# Designing a minibinder for a Motilimonas universal stress protein

The target, a universal stress protein from Motilimonas (possibly one domain of it): MAAYQHILVALSLDKDSRTLLNKAVERARIEHAKLTLLHVNMQLNQLYTDMIAMDIEEIKKQLTEQSIAELDTLMAELDYPLIEHRIVCGEMPESILTSAKSLEVDLIIAGHHHGLWSYFHTTAKKLLHQAPCDLLIVPITNH

The starting binder, a helical protein of 87 residues: SEELFNELAETIEEVIDKLNDSNKRILKRWLKRIKKEKKKGLNKKVLKKALLLLGIAIMLMKREGKVEKEIIDYYEDRYYELEDRVN

A model of the two together, with the target as the first chain:
Amino acid sequence: MAAYQHILVALSLDKDSRTLLNKAVERARIEHAKLTLLHVNMQLNQLYTDMIAMDIEEIKKQLTEQSIAELDTLMAELDYPLIEHRIVCGEMPESILTSAKSLEVDLIIAGHHHGLWSYFHTTAKKLLHQAPCDLLIVPITNH
Amino acid sequence: SEELFNELAETIEEVIDKLNDSNKRILKRWLKRIKKEKKKGLNKKVLKKALLLLGIAIMLMKREGKVEKEIIDYYEDRYYELEDRVN
Repeated sequence: MAAYQHILVALSLDKDSRTLLNKAVERARIEHAKLTLLHVNMQLNQLYTDMIAMDIEEIKKQLTEQSIAELDTLMAELDYPLIEHRIVCGEMPESILTSAKSLEVDLIIAGHHHGLWSYFHTTAKKLLHQAPCDLLIVPITNH
Repeated sequence: SEELFNELAETIEEVIDKLNDSNKRILKRWLKRIKKEKKKGLNKKVLKKALLLLGIAIMLMKREGKVEKEIIDYYEDRYYELEDRVN
């Protein structure tokens, strides 16, 4: 019996997204699990001022279009039938935790760009205390 | 933390200068407003606004497709380094 049935992978859509995604898909294939790719878009309301609402909407549109294009490219490179994606706006790790609970996932896979030491002190620490399921943190070394 | 803000602002300006005229105009205006807020009082909220603006600038630079991958990678690394220092 497969250990995991639904895996959520949190993607930053940067140079290391393929490494993390490949590891997540490999795990999903072995376990025949459903795989949800989660991207958390930046919330722009912190930059909101009374004069720039139209500019905010233009920037949001550009960022959303970029995120969709990158996700579509990544998914097209994969031939995994149980894959889907979601884009949410918010903060990490809160968005990851909320999505994991809502989707009832049994594994969260997340990566971290910083060095191995820095990684333990930031995102992983927050997720460790609040994850509703198993958590796999992949240290990603930049070249 | 005055040094951290200055480093964020300089990095933002470097990325903004690589953007098309429309995005450059918008983000320069946002940076100017953040600098005004900093003059009223530098705090973690102001630093987080600057970090968010840097993230937006990098995403736009990536979308525009006019710079080499190595330059995008450099600024993505800078972003995460600065994020650690802000948080």

The target's site combines greasy side chains (M42, L44, L47, M51, I59, L63), a polar helix face (Q62, E65, Q66, S67, E70), and a patch around D14, K15 and H113. All structures and binding outcomes here are computed predictions, with no measured affinities behind them.

Each design makes changes to the parent, the best binder so far, and is compared with it.

## Design 1

Do N23→V and E76→D weaken or strengthen binding? They are predicted to weaken it.

In the parent, binder N23 hydrogen-bonds to target Q62, while binder E76 lies against target D14 and bonds to the backbone of target K15. Valine has no polar group, and aspartate may fall short. No reliable pose emerges, and either change could be responsible.

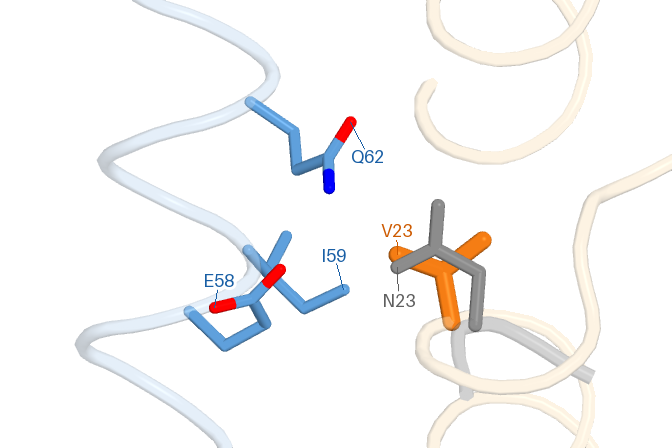
N23→V beside target E58, I59 and Q62, with the old side chain gray, the new one orange and target residues blue. These views use one predicted model apiece and draw its polar contacts as dashes; a bond that most other predictions lack is treated as absent in the text.

## Design 2

Which direction does binding move with R29→P? Sharply downward, by prediction.

Binder R29, in helix 2, forms a salt bridge with target D55. Proline gives up that charge and lacks the backbone NH a helix needs, so it probably distorts the helix too. The complex cannot be modelled with confidence.

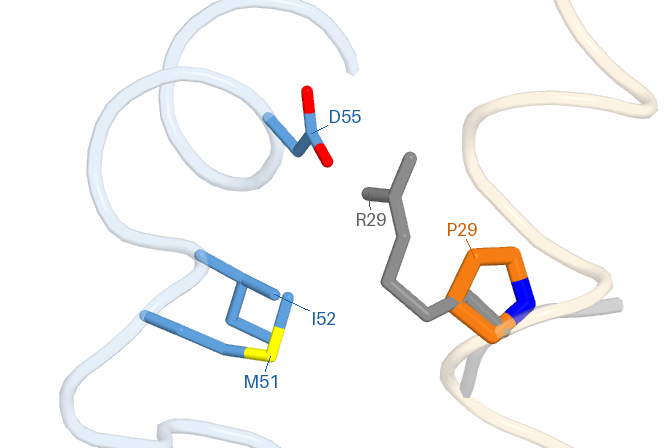
R29→P, laid onto the parent's pose, near target M51, I52 and D55.

## Design 3

Is L60→E deleterious to binding? Yes, it is predicted to be severely so.

Binder L60, in helix 3, nestles against target I59, Q62 and L63. Burying a carboxylate on this largely nonpolar surface is likely costly, and the variant has no dependable pose.

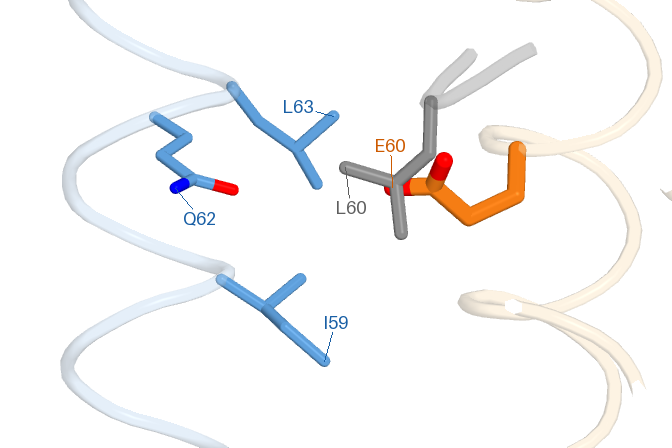
L60→E with target I59, Q62 and L63.

## Design 4

What is the predicted effect of R63→Y? Positive.

Binder R63, in helix 3, rests on target Q62 and Q66, hydrogen-bonding to Q62 and forming a salt bridge with target E65. Tyrosine lies against all three and hydrogen-bonds to E65. Binder M59 and K62 also reach target Q66, though binder Y80 leaves target H114. A broad ring with a polar tip seems to suit this face better than a flexible charge. This design becomes the parent.

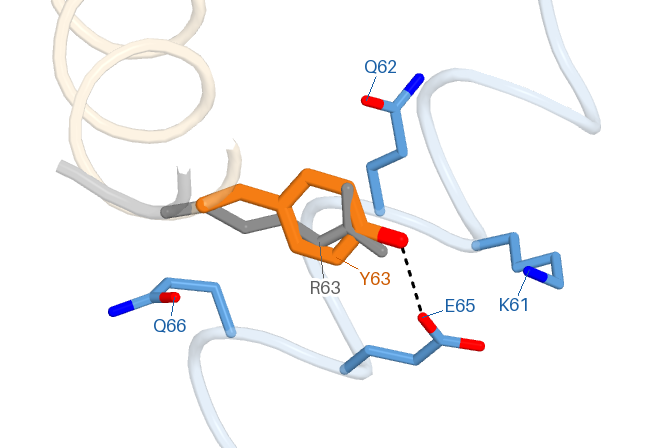
R63→Y with target K61, Q62, E65 and Q66.

## Design 5

Is the version with R33→I and I56→L a better binder than the parent? No, it is predicted to be far poorer.

Binder R33, in helix 2, leans on target D50, whereas isoleucine only grazes target T49 and I52. In helix 3, leucine at 56 keeps target L63 but trades target L44 for I59. Binder W30 shifts its contacts, and binder I26 loses target I59. The packing may be sensitive to side-chain shape, but neither change is tested alone.

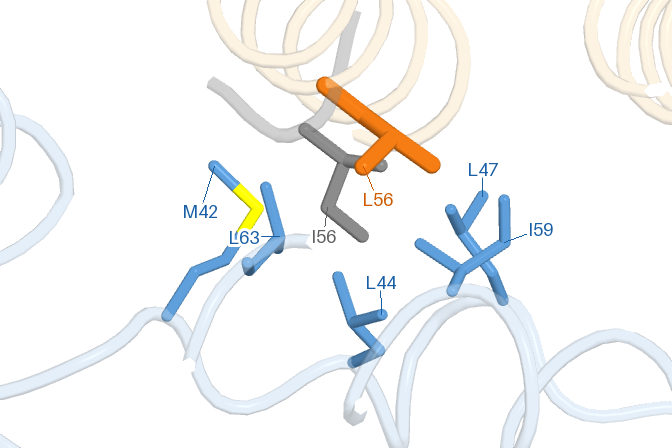
I56→L among target M42, L44, L47, I59 and L63.

## Design 6

If the parent acquires L52→D and K62→L, where would binding move? Steeply downward, the model suggests.

Both sit in helix 3. Binder L52 covers target M42 and L47. Binder K62 bonds to the backbone of target L13, touches target Q66 and pairs with target E70. Putting charge on a greasy patch and removing it from a salt bridge could each do harm, and no credible pose remains.

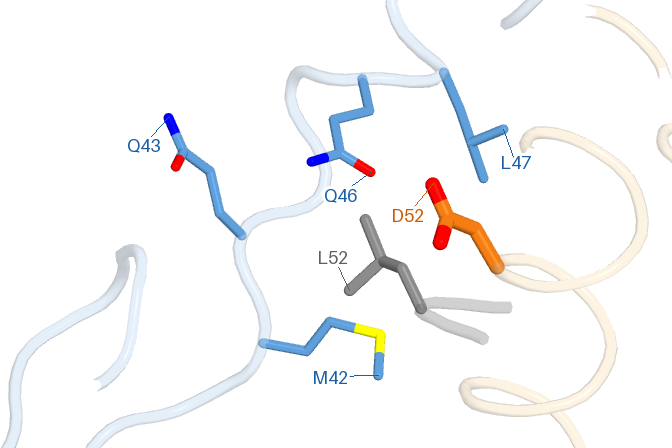
L52→D near target M42, Q43, Q46 and L47.

## Design 7

Does Y63→E weaken or strengthen the association? It is predicted to weaken it greatly.

Glutamate removes the ring lying on target Q62 and Q66, and replaces a hydrogen-bond donor to target E65 with a like charge. Repulsion is a plausible cause, though the pose is too uncertain to show it.

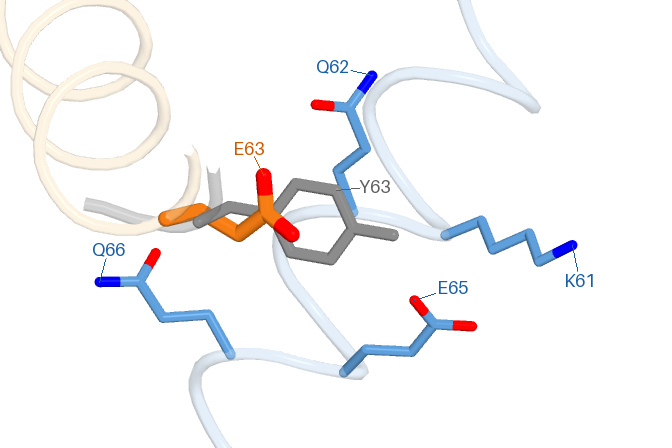
Y63→E with target K61, Q62, E65 and Q66.

## Design 8

Which way does binding move with L52→V and Y63→H? Nowhere much; the prediction stays about flat.

Binder V52 still covers target M42 and L47. Binder H63 keeps tyrosine's contacts, including the bond to target E65, and adds a backbone hydrogen bond with target Q66. Each substitute apparently preserves the chemistry that matters. The parent stays.

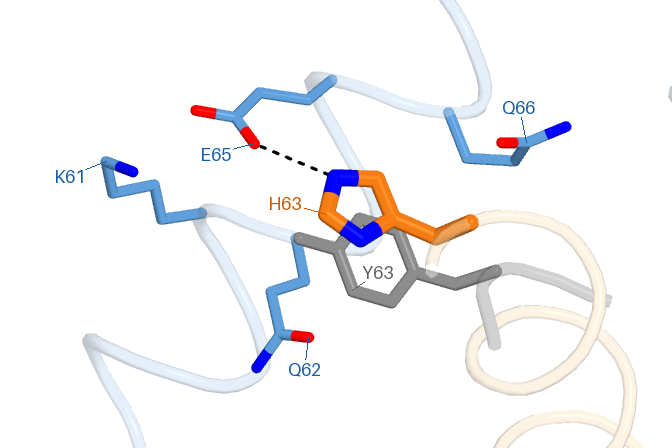
Y63→H with target K61, Q62, E65 and Q66.

## Design 9

Are S1→D and W30→Q deleterious? Yes, strongly, according to the prediction.

Binder position 1 makes no lasting target contact with either residue. Binder W30, in helix 2, spans target L47 and M51, but glutamine keeps only M51. The pose shifts, and binder M59 and K62 lose target Q66. Losing the large nonpolar ring is the likelier cause, although it is not isolated.

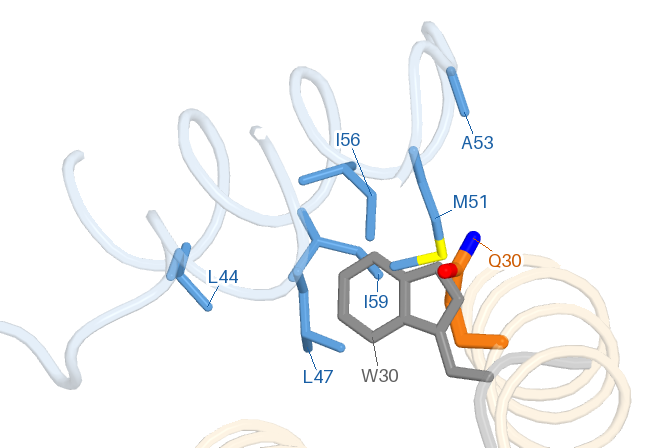
W30→Q among target L44, L47, M51, A53, I56 and I59.

## Design 10

In brief, what is the effect of L52→W and L60→F? Very negative, as computed.

The binder's leucines fit against target M42 and L47, and target I59, Q62 and L63, respectively. Both replacements are hydrophobic, yet no trustworthy pose results. One or both rings may be too bulky.

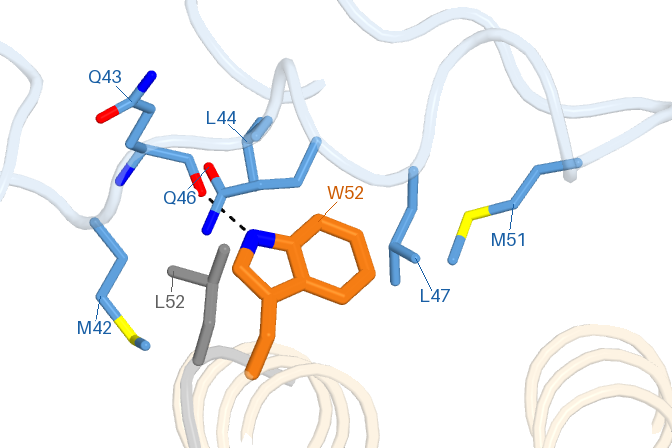
L52→W near target M42, Q43, L44, Q46, L47 and M51.

## Design 11

Does the version with I56→V and D73→Y bind better than the parent? Yes, it is the better predicted binder.

The smaller valine keeps target L63 and trades target L44 for M42, while binder L52 picks up L44. In helix 4, tyrosine rests on target K15, as aspartate did. A snugger fit or a ring along the lysine's chain could explain the gain, but the contacts do not settle which. Both changes carry forward.

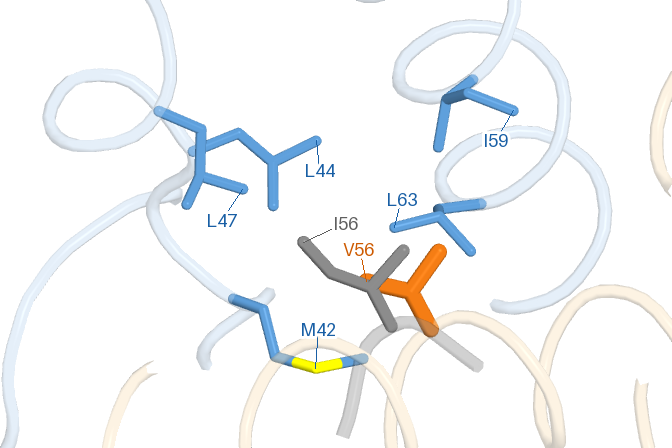
I56→V among target M42, L44, L47, I59 and L63.

## Design 12

Suppose the parent acquires R33→A and M59→K: which way would binding go? Upward, the model suggests.

Binder R33 bonds to the backbone of target D50, which alanine merely brushes, and binder K49 loses its salt bridge to D50. In helix 3, lysine at 59 keeps methionine's contacts with target L63 and Q66, adds target M42, and hydrogen-bonds to target H39 and S67. Binder W30 also gains target I59. Lysine's greasy stem and polar tip plausibly suit this mixed pocket, though the changes are not separated. Both enter the parent.

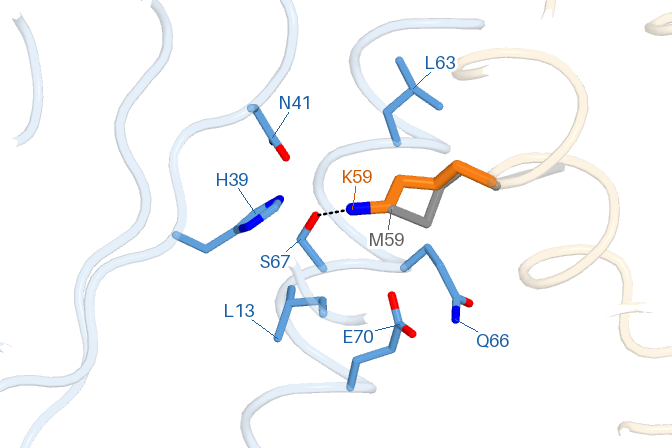
M59→K with target L13, H39, N41, L63, Q66, S67 and E70.

## Design 13

Do W30→F and L52→N weaken or strengthen binding? They weaken it, by prediction.

Binder F30 keeps target M51 but exchanges target L47 and I59 for Y48 and I56. Binder N52 holds only target M42. Neither now covers target L47, which may outweigh new contacts elsewhere, such as binder L27 on target I59.

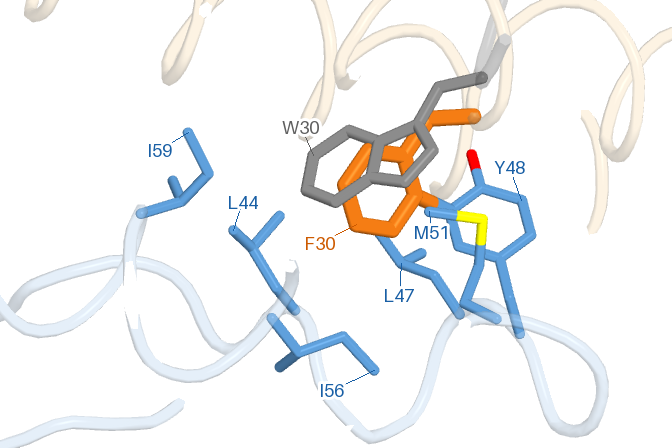
W30→F among target L44, L47, Y48, M51, I56 and I59.

## Design 14

Which direction does binding take with G55→D and Y80→K? Downward, as modelled.

Binder G55, in helix 3, hardly meets target M42, while aspartate presses against it. In helix 4, lysine at 80 keeps tyrosine's contacts with target D14 and H113 and forms salt bridges to target D14 and D16. However, binder V56 loses target M42, and binder K59 loses target H39 and Q66. Crowding by the aspartate, or loss of the ring, may cost more than the salt bridges repay.

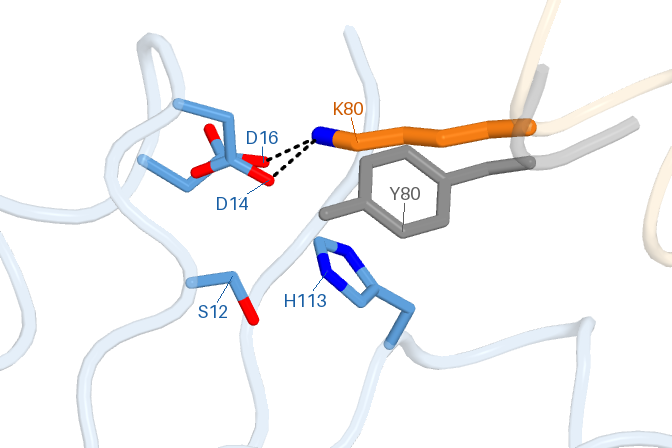
Y80→K with target S12, D14, D16 and H113.

## Design 15

Are Y63→F and E76→K deleterious? Yes, heavily so in the prediction.

Binder F63 stays on target Q62 and Q66 but lacks the hydroxyl that bonds to target E65. Binder K76 loses the backbone bond to target K15 and scarcely reaches target D14. Binder K59 also lets go of target H39 and Q66. Either missing anchor could be the cause.

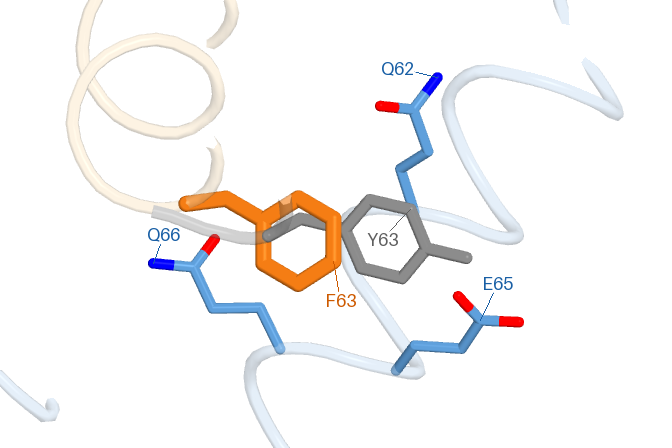
Y63→F with target Q62, E65 and Q66.

## Design 16

In short, what is the effect of E76→A and Y80→N? Strongly negative, as predicted.

Binder E76 and Y80 hold helix 4 against target D14, K15 and H113. Neither shorter replacement keeps a stable contact, and binder K59 loses its bonds to target H39 and S67. Releasing this helix may loosen the neighbouring interface too.

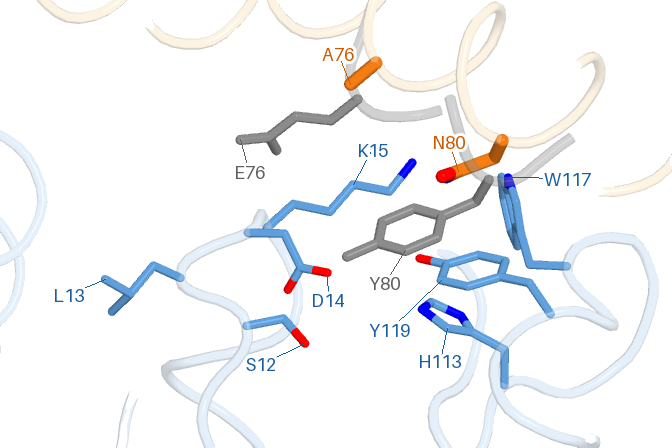
Y80→N and E76→A near target S12, L13, D14, K15, H113, W117 and Y119.

## What this target wants

The best overall is design 12, which carries R33→A, I56→V, M59→K, R63→Y and D73→Y. It has a confidently modelled interface and is predicted to bind far better than the start.

Its sequence: SEELFNELAETIEEVIDKLNDSNKRILKRWLKAIKKEKKKGLNKKVLKKALLLLGVAIKLMKYEGKVEKEIIYYYEDRYYELEDRVN

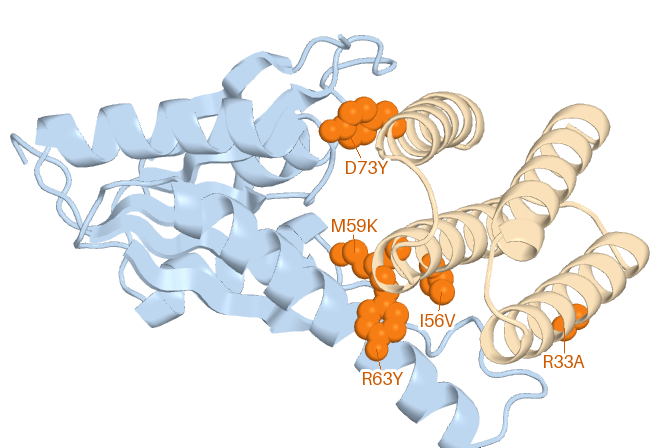
The final complex, with the target pale blue, the binder pale orange and side chains that differ from the start as orange spheres.

The predictions favor a closely fitted nonpolar core on target M42, L47, M51, I59 and L63. On the binder, that means tryptophan at 30, leucine or valine at 52, valine at 56 and leucine at 60.

Around the core, they favor side chains that both pack and hydrogen-bond. Binder K59 reaches target H39 and S67, and binder K62 pairs with target E70. Binder position 63 does best with a ring that can donate a bond to target E65, tyrosine or apparently histidine. Binder Y73, E76 and Y80 hold the target's D14, K15 and H113 patch.

The predictions argue against proline in helix 2 and glutamate at binder 60 or 63. Less certainly, because the changes come in pairs, they disfavor polar residues at 30 or 52, bulky rings at 52 or 60, aspartate at 55, and replacing E76 or Y80.